The target was the bacterial ribonuclease VapC.

Target sequence: MKYVLDTNACIRILKGDAPSMLRKIVCVSTDNVIIPAIVRFELYYGAYKRSRSAETLNKLNDFLETFEHADMDSRVGEIAGKLRADLERKGQPVGPYDLLIGATAISLGCILITHNKREFSRIDNLVVEDWEE

Starting nanobody, numbered sequentially along the chain: QVQLVETGGGLVQAGGSLRLSCAASGSISSIILVGWFRQAPGKEREFVATIFWSGDSAYYADSVKGRFTISRDNGKNMVYLQMHSLKPEDTAIYYCAAIRFGRRGGGFQYGYWGQGTQVTVSS

The two are predicted to dock like this:
């Protein structure tokens, strides 16, 4: 079973303040956890915005190296484009970064781990789990 | 890259208390979990308790829940195991161990271990 983490899930793991999330992440193979490039972008933005400390960046770099990485490729672009058009026609837009995260999970056949089921449930063909309960 | 040193073991009467300490050094900012394990003579090493390095979330084996408390002190890079209501079956070598970010492949594993400290609970 393979998983994609959204940005907030990563932050909760790094902060250590979500017990059920922490228990679940340490029980899965690191080869089966995937961090999308969009999530990597958001995590680096947060680190550089907050402190730019070498210690914070080193921890983030170690975190990101632990898991698999997924680039945004032409498949993700096509899926995201179609999803955005469909959602706009339904009057149910999703934020552009969340859309790209969801499209990555769909492209890879992965379960998306997120606490924001309300937004991600709008995306057809996306399997979502909340590890925070 | 991570060094762990346990202290605080000793001989104690049944019903007594001990506090074990684990000092961490090296590449400690990427530590995810620090845990305590124990191994009695002739037995397999077993999990006791673990705590996240960056937070206060802790998890315990059923056999020690309610009697043992794991905690940490950020200022001293220390993790503690407070043991109360000790029983003869708690007699073991207690090991501190860590999981850190930055290791690709397989599952998360306690890859860094201390040398252990002996706890002996007499009747």
């Amino acid at each position: 079973m393979k998983y994609v983490l959204d940005t907030n899930a990563c932050i909760r793991i790094l902060k250590g303040d979500a017990p059920s999330m922490l228990r679940k992440i340490v029980c899965v193979s690191t080869d089966n956890v995937i961090i999308p490039a969009i999530v990597r972008f958001e995590l680096y933005y947060g680190a550089y915005k907050r402190s730019r400390s070498a210690e914070t960046l080193n921890k983030l770099n170690d975190f990101l190296e632990t898991f698999e990485h997924a680039d945004m490729d032409s498949r993700v672009g096509e899926i995201a484009g179609k999803l955005r058009a469909d959602l706009e026609r339904k009057g149910q837009p999703v934020g552009p970064y969340d859309l790209l995260i969801g499209a990555t999970a769909i492209s890879l056949g992965c379960i998306l781990i997120t606490h924001n089921k309300r937004e991600f449930s709008r995306i057809d063909n996306l399997v979502v789990e909340d590890w925070e309960e | 890259q991570v060094q762990l040193v346990e202290t605080g073991g000793g001989l104690v009467q049944a019903g007594g208390s001990l506090r074990l300490s684990c000092a961490a050094s090296g590449s400690i900012s990427s530590i995810i979990l620090v845990g305590w394990f124990r191994q009695a003579p002739g037995k397999e090493r077993e999990f006791v308790a673990t705590i996240f390095w960056s937070g206060d979330s802790a998890y315990y084996a059923d056999s020690v829940k309610g009697r043992f408390t794991i905690s940490r002190d950020n200022g001293k890079n220390m993790v503690y195991l407070q043991m109360h209501s000790l029983k003869p079956e708690d007699t073991a070598i207690y090991y501190c161990a860590a999981i850190r970010f930055g290791r690709r492949g397989g599952g998360f594993q306690y890859g860094y271990w201390g040398q252990g400290t002996q706890v002996t609970v007499s009747s």

All structures and outcomes described here were computed, and none was measured experimentally.

## Variant 1: Phe108 to Tyr

The binder's Phe108, in CDR3, packed against the target's Ile25, Val26, Thr30, Thr66 and Phe67. Following its change to Tyr, the complex showed impaired predicted binding, and the starting design remained the parent. Tyr lost contact with Thr66 and Phe67, suggesting that this largely nonpolar site accommodated the added hydroxyl poorly.

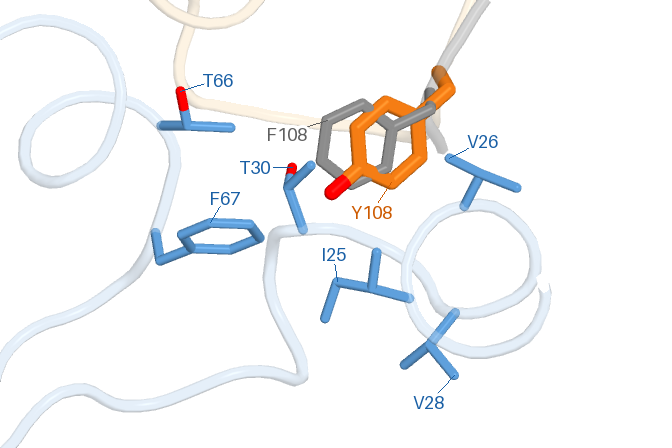
Phe108 to Tyr, with the old side chain in gray, the new one in orange and target residues, including Val26, Thr66 and Phe67, in blue. In every panel, a dashed line is a polar contact in that particular model; some don't hold up in repeat predictions, and the text doesn't count them.

## Variant 2: Arg103 to Gly

Arg103, in CDR3, only grazed the target's Thr30 and Thr66. Modelled engagement by the Gly variant persisted essentially unchanged, and the parent was kept. Gly retained marginal contact with Thr66, while the binder's Gly105 lost its hydrogen bond to Thr30. The Arg side chain apparently contributed little.

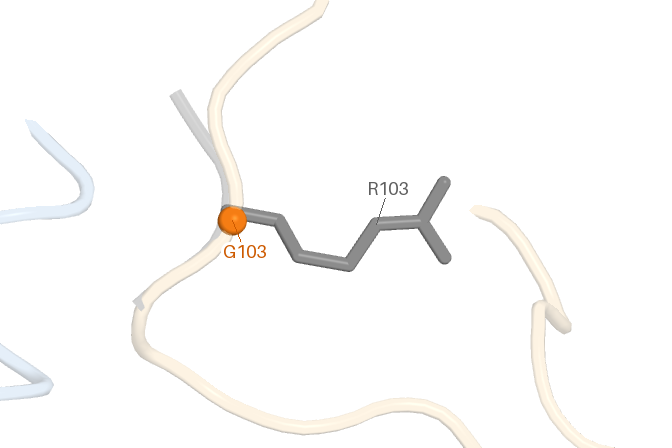
Arg103 to Gly, with no target residue near enough to be drawn.

## Variant 3: Ser57 to Gly and Phe101 to Leu

Ser57 (CDR2) rested on the target's Pro19, and Phe101 (CDR3) on its Ile13, Asp62, Phe63 and Thr66. With Gly and Leu in their places, the predicted verdict was unfavorable, and both changes were dropped. Gly57 made no stable contact, and Leu101 no longer reached Ile13. Either loss of packing could have been responsible.

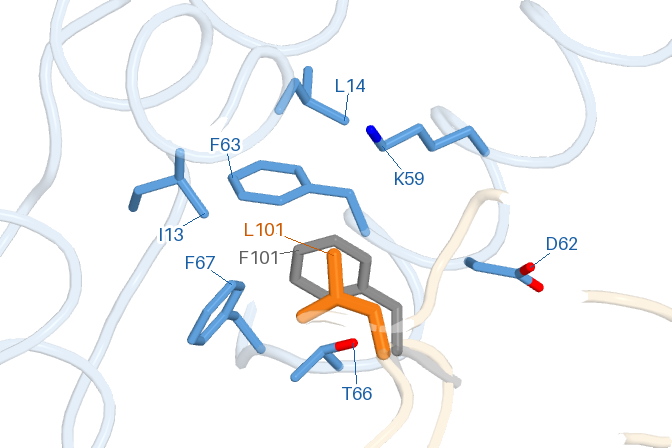
Phe101 to Leu, beside target Ile13, Asp62, Phe63 and Thr66.

## Variant 4: Phe101 to Trp

Phe101, lying against the target's Ile13, Asp62, Phe63 and Thr66, was changed to Trp. The binder was predicted to bind better, and this variant became the parent. Trp kept those contacts and added the target's Phe67, probably because the larger ring system filled the hydrophobic site more completely.

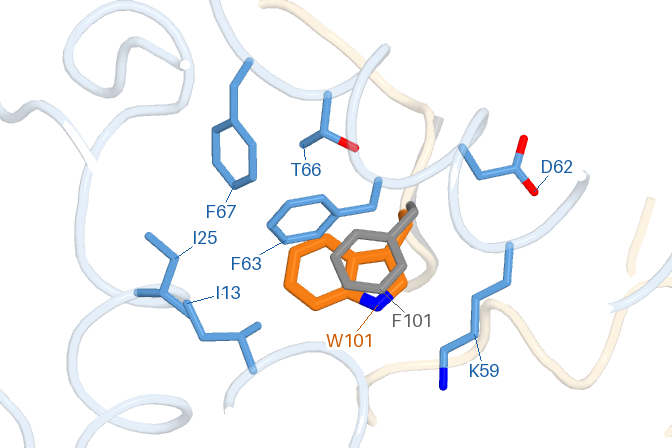
Phe101 to Trp, beside target Ile13, Phe63, Thr66 and Phe67.

## Variant 5: Trp101 to Arg

Trp101 packed against the target's Ile13, Asp62, Phe63, Thr66 and Phe67. Following its change to Arg, predicted binding was severely impaired, and Trp was retained. The binder could not be placed reliably on the target. Despite the nearby Asp62, a flexible, charged side chain was presumably a poor substitute for an aromatic ring among these nonpolar groups.

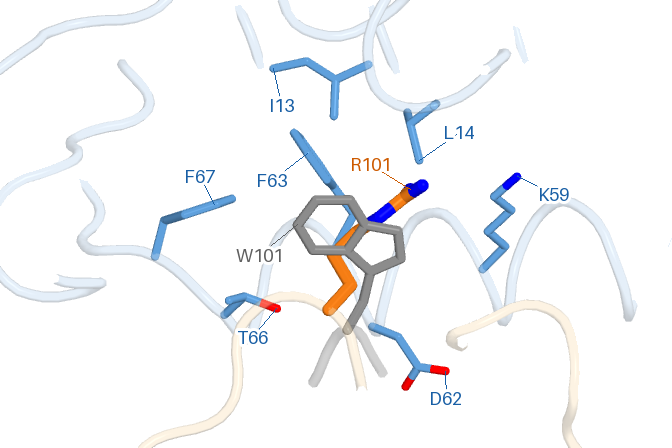
Trp101 to Arg, overlaid on the parent's pose beside target Ile13, Asp62, Phe63 and Phe67.

## Variant 6: Tyr59 to Gln and Phe108 to Glu

Tyr59 (CDR2) lay against the target's Arg23, and Phe108 against the patch around its Val26 and Phe67. Predicted engagement by the Gln59/Glu108 variant waned sharply, and the parent stood. No reliable binding arrangement emerged. Burying a carboxylate at 108 would likely be costly, although the loss of Tyr59 may also have contributed.

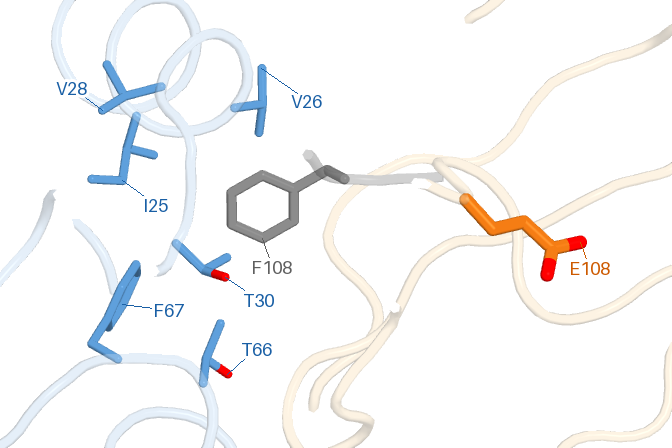
Phe108 to Glu, overlaid on the parent's pose beside target Ile25, Val26 and Phe67.

## Variant 7: Gly107 to Leu

Gly107, in CDR3, had no persistent contact with the target. For Leu, the computed verdict was favorable, and the change was carried forward. Leu packed against the target's Ser29, plausibly extending the interface from a position that had offered no side chain.

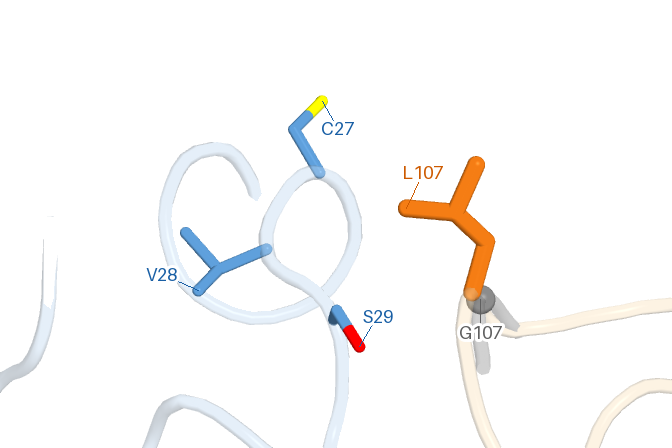
Gly107 to Leu, beside target Cys27, Val28 and Ser29.

## Variant 8: Ile28 to Thr

Ile28, in CDR1, made no stable target contact. With Thr in place, the binder was expected to bind about as well, and the parent was kept. Thr also stayed clear of the target, consistent with a position outside the interface.

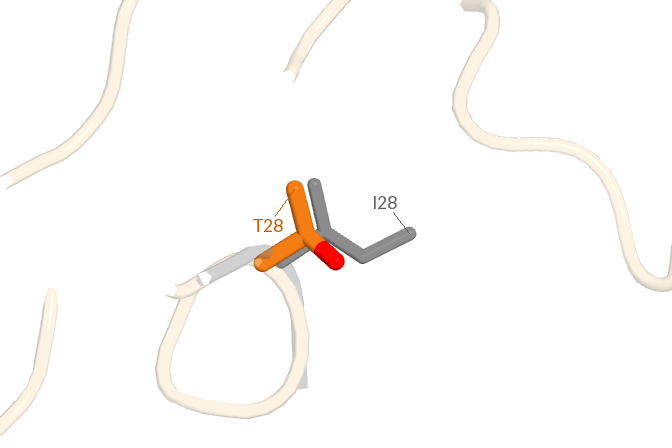
Ile28 to Thr, with no target residue within drawing range.

## Variant 9: Ser29 to Met and Gly106 to Ser

The binder's Ser29 (CDR1) brushed the target's Glu55 and Lys59, while the backbone of Gly106 (CDR3) hydrogen-bonded to target Thr30. Following the changes to Met and Ser, predicted binding was greatly impaired, and neither was kept. Met29 remained peripheral, but Ser106 lost the Thr30 bonds, and the binder's Leu107 and Phe108 altered their contacts. The loop may need glycine's conformational freedom at 106, although that change was not tested alone.

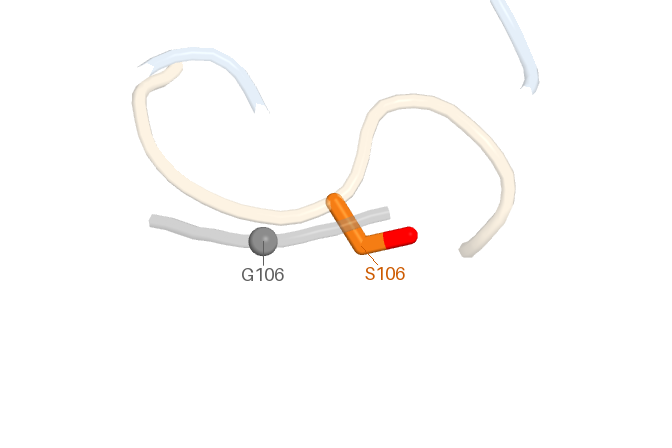
Gly106 to Ser, with the parent overlaid on the new pose and no target residue near enough to be drawn.

## Variant 10: Leu33 to Asn and Asp56 to Asn

Leu33 (CDR1) lightly touched the target's Val26, and Asp56 (CDR2) skirted its Gly16 and Pro19. Modelled engagement by the double Asn variant was essentially unchanged, and the parent stood. Neither Asn held a contact, while the binder's Ser54 gained a hydrogen bond to target Lys59. Both original side chains appeared dispensable.

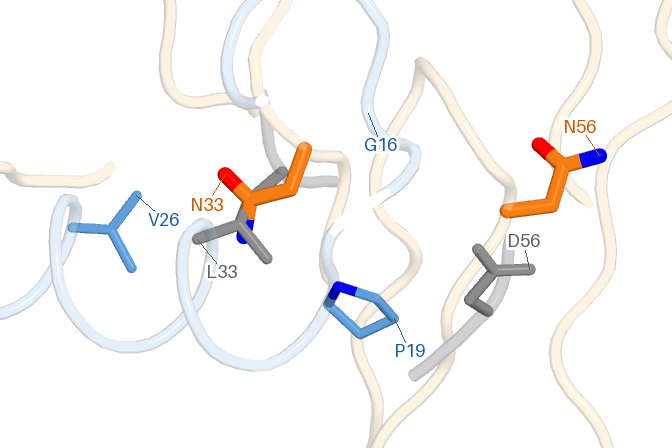
Leu33 to Asn and Asp56 to Asn, beside target Gly16, Pro19 and Val26.

## Variant 11: Trp101 to Leu

Trp101 spanned the target's Ile13, Asp62, Phe63, Thr66 and Phe67. For Leu, the predicted verdict was strongly unfavorable, and Trp stayed. Leu reached only Asp62 and Phe63, suggesting that hydrophobicity was insufficient here without a large ring to fill the site.

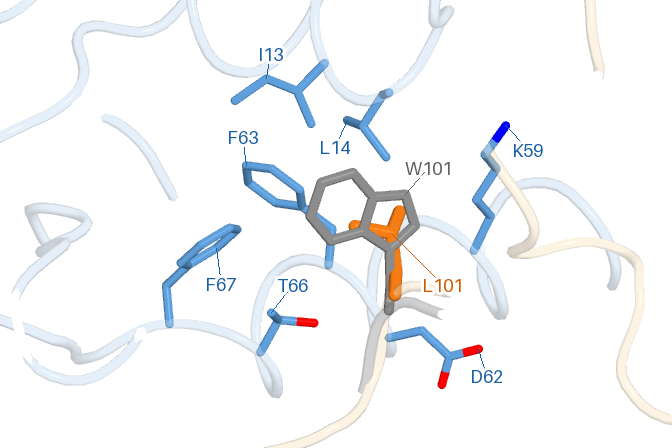
Trp101 to Leu, beside target Ile13, Asp62, Phe63 and Phe67.

## Variant 12: Gly55 to Met and Arg103 to Val

Gly55 (CDR2) had no lasting target contact, and Arg103 sat at the margin of the target's Thr30 and Thr66. With Met and Val in place, the binder was predicted to bind better, and this variant became the parent. Met55 packed against the target's Asp17, Ala18, Pro19 and Leu22, and the binder's Ser54 gained a hydrogen bond to the target's Gly16 backbone. Val103 remained marginal. The new CDR2 contacts offered the likelier explanation, but the two changes were not separated.

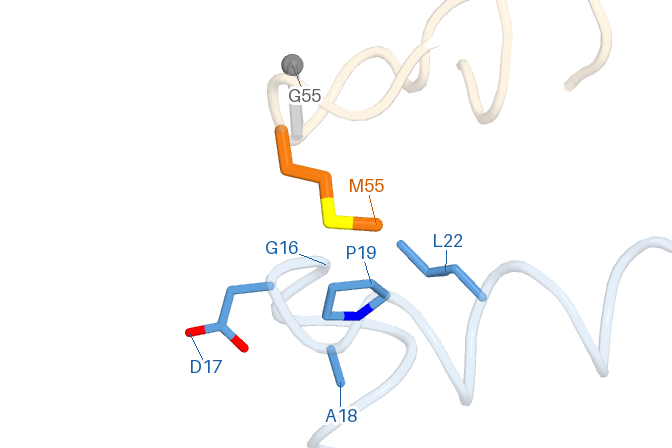
Gly55 to Met, beside target Asp17, Ala18, Pro19 and Leu22.

## Variant 13: Leu33 to Phe and Phe108 to Tyr

In this parent, Leu33 packed against the target's Val26, and Phe108 against its Val26, Thr30, Thr66 and Phe67. Following the changes to Phe and Tyr, predicted binding was severely impaired, and both were discarded. Phe33 kept the Val26 contact, but Tyr108 disengaged and the binder's Gly106 lost its bonds to Thr30. Together with variant 1, this pointed toward the hydroxyl as the probable cause.

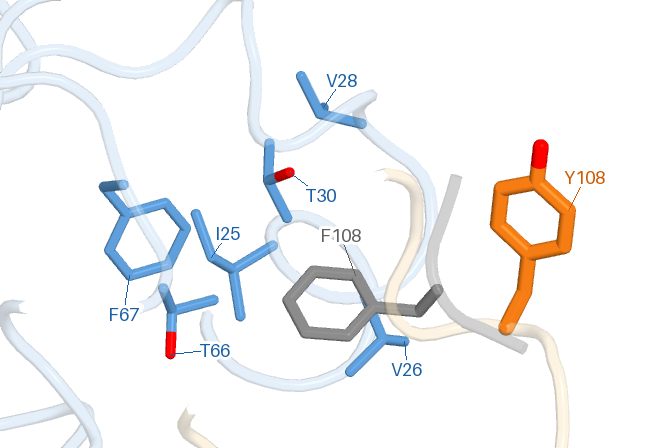
Phe108 to Tyr, beside target Val26, Thr30, Thr66 and Phe67.

## Variant 14: Gly102 to Lys and Phe108 to Leu

The backbone of Gly102 (CDR3) hydrogen-bonded to the target's Asp62 and Thr66, while Phe108 covered its Val26, Thr30, Thr66 and Phe67. Computed engagement by the Lys102/Leu108 variant waned markedly, and the parent was kept. Lys preserved the backbone bonds and added packing against Asp62 and Glu65, whereas Leu fell short of Thr66 and Phe67. Either the smaller residue at 108 or the loss of glycine could have been responsible.

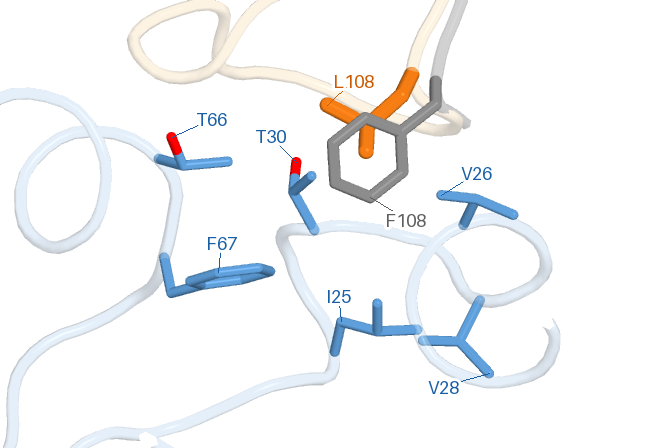
Phe108 to Leu, beside target Val26, Thr30, Thr66 and Phe67.

## Variant 15: Gly102 to Ser

Gly102, whose backbone bonded to the target's Asp62 and Thr66, was changed to Ser. The predicted verdict was strongly unfavorable, and Gly was retained. Both bonds survived, although the binder's Arg104 lost its salt bridge to target Glu68 and Leu33 left target Val26. The contacts did not fully explain so large an effect. Any side chain at 102 may strain the loop, which would also fit variant 14.

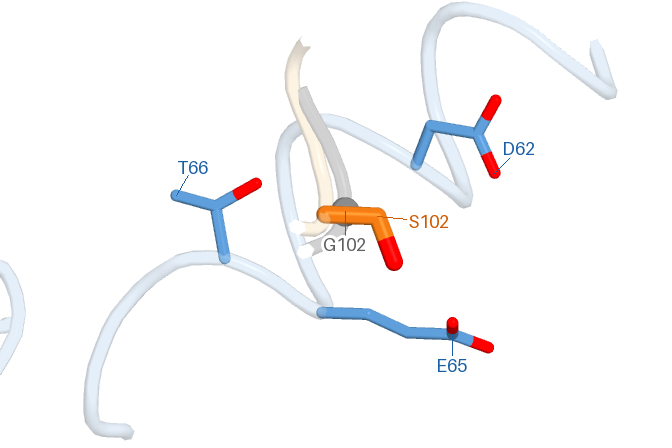
Gly102 to Ser, beside target Asp62, Glu65 and Thr66.

## Variant 16: Phe108 to Tyr

Phe108, packed against the target's Val26, Thr30, Thr66 and Phe67, was changed to Tyr alone in the current parent. The binder was predicted to bind far worse, and Phe stayed. Tyr merely grazed Val26, and the binder's Gly106 lost its bond to the Thr30 backbone. The hydroxyl probably displaced the ring and disturbed the loop, an effect sufficient to account for variant 13.

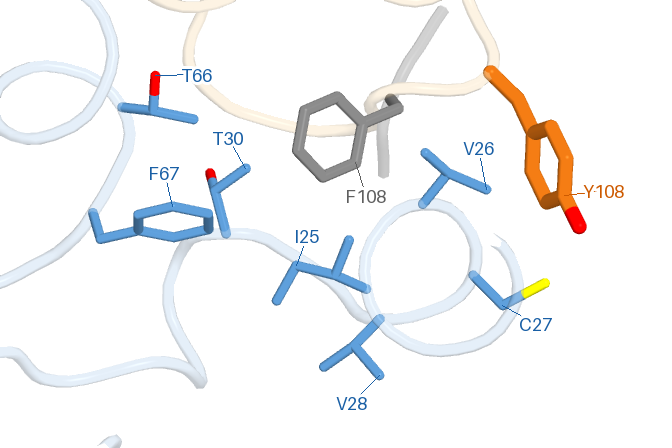
Phe108 to Tyr, beside target Val26, Thr30, Thr66 and Phe67.

## Variant 17: Met55 to Leu

Met55 lay across the target's Asp17, Ala18, Pro19 and Leu22. Following its change to Leu, predicted binding was about the same, and the parent was kept. Leu retained only Pro19 and Leu22, suggesting that the contacts with Asp17 and Ala18 mattered little.

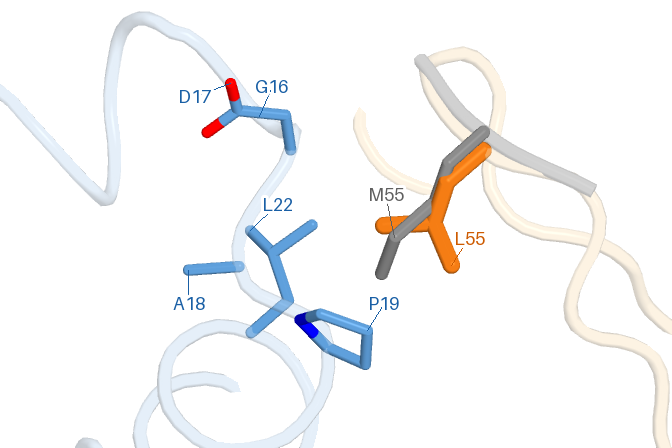
Met55 to Leu, beside target Asp17, Ala18, Pro19 and Leu22.

## Final design

The best design was variant 12, which carried Gly55 to Met, Phe101 to Trp, Arg103 to Val and Gly107 to Leu. It was predicted to bind far better than the starting nanobody, with a confidently modelled interface.

Final sequence: QVQLVETGGGLVQAGGSLRLSCAASGSISSIILVGWFRQAPGKEREFVATIFWSMDSAYYADSVKGRFTISRDNGKNMVYLQMHSLKPEDTAIYYCAAIRWGVRGGLFQYGYWGQGTQVTVSS

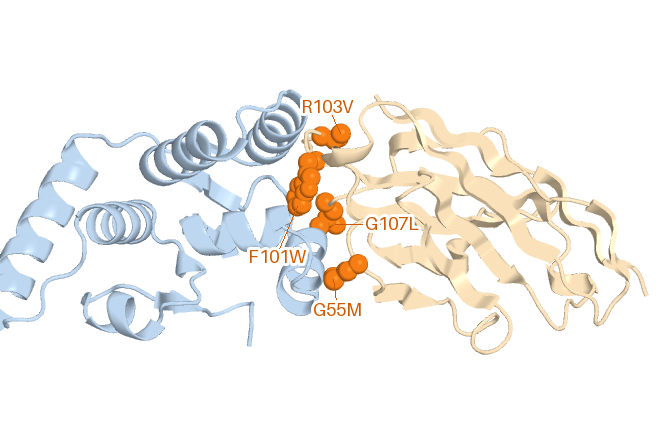
The final complex, with the target in pale blue, the binder in pale orange and the changed side chains as orange spheres.

## What the predictions favored

The predictions favored two aromatic anchors in CDR3. Binder position 101 did best with Trp, filling the site formed by the target's Ile13, Phe63, Thr66 and Phe67. Position 108 did best with Phe, against the target's Val26, Thr30, Thr66 and Phe67.

Around these anchors, they favored Gly102 and probably Gly106, whose backbones bonded to the target's Asp62, Thr66 and Thr30. Hydrophobic side chains suited the edges: Leu107 against the target's Ser29 and, less certainly, Met or Leu at 55 against its Pro19 and Leu22. The binder's Phe52 packing and the salt bridges from Arg100 and Arg104 to target Asp62 and Glu68 were present in the final design, but those positions were never varied. Binder positions 28, 33, 56 and 103 appeared tolerant.

The predictions argued against Leu or Arg at 101, Tyr at 108 and even a small side chain at 102. Glu or Leu at 108 and Ser at 106 were also disfavored, though each was tested only alongside another change.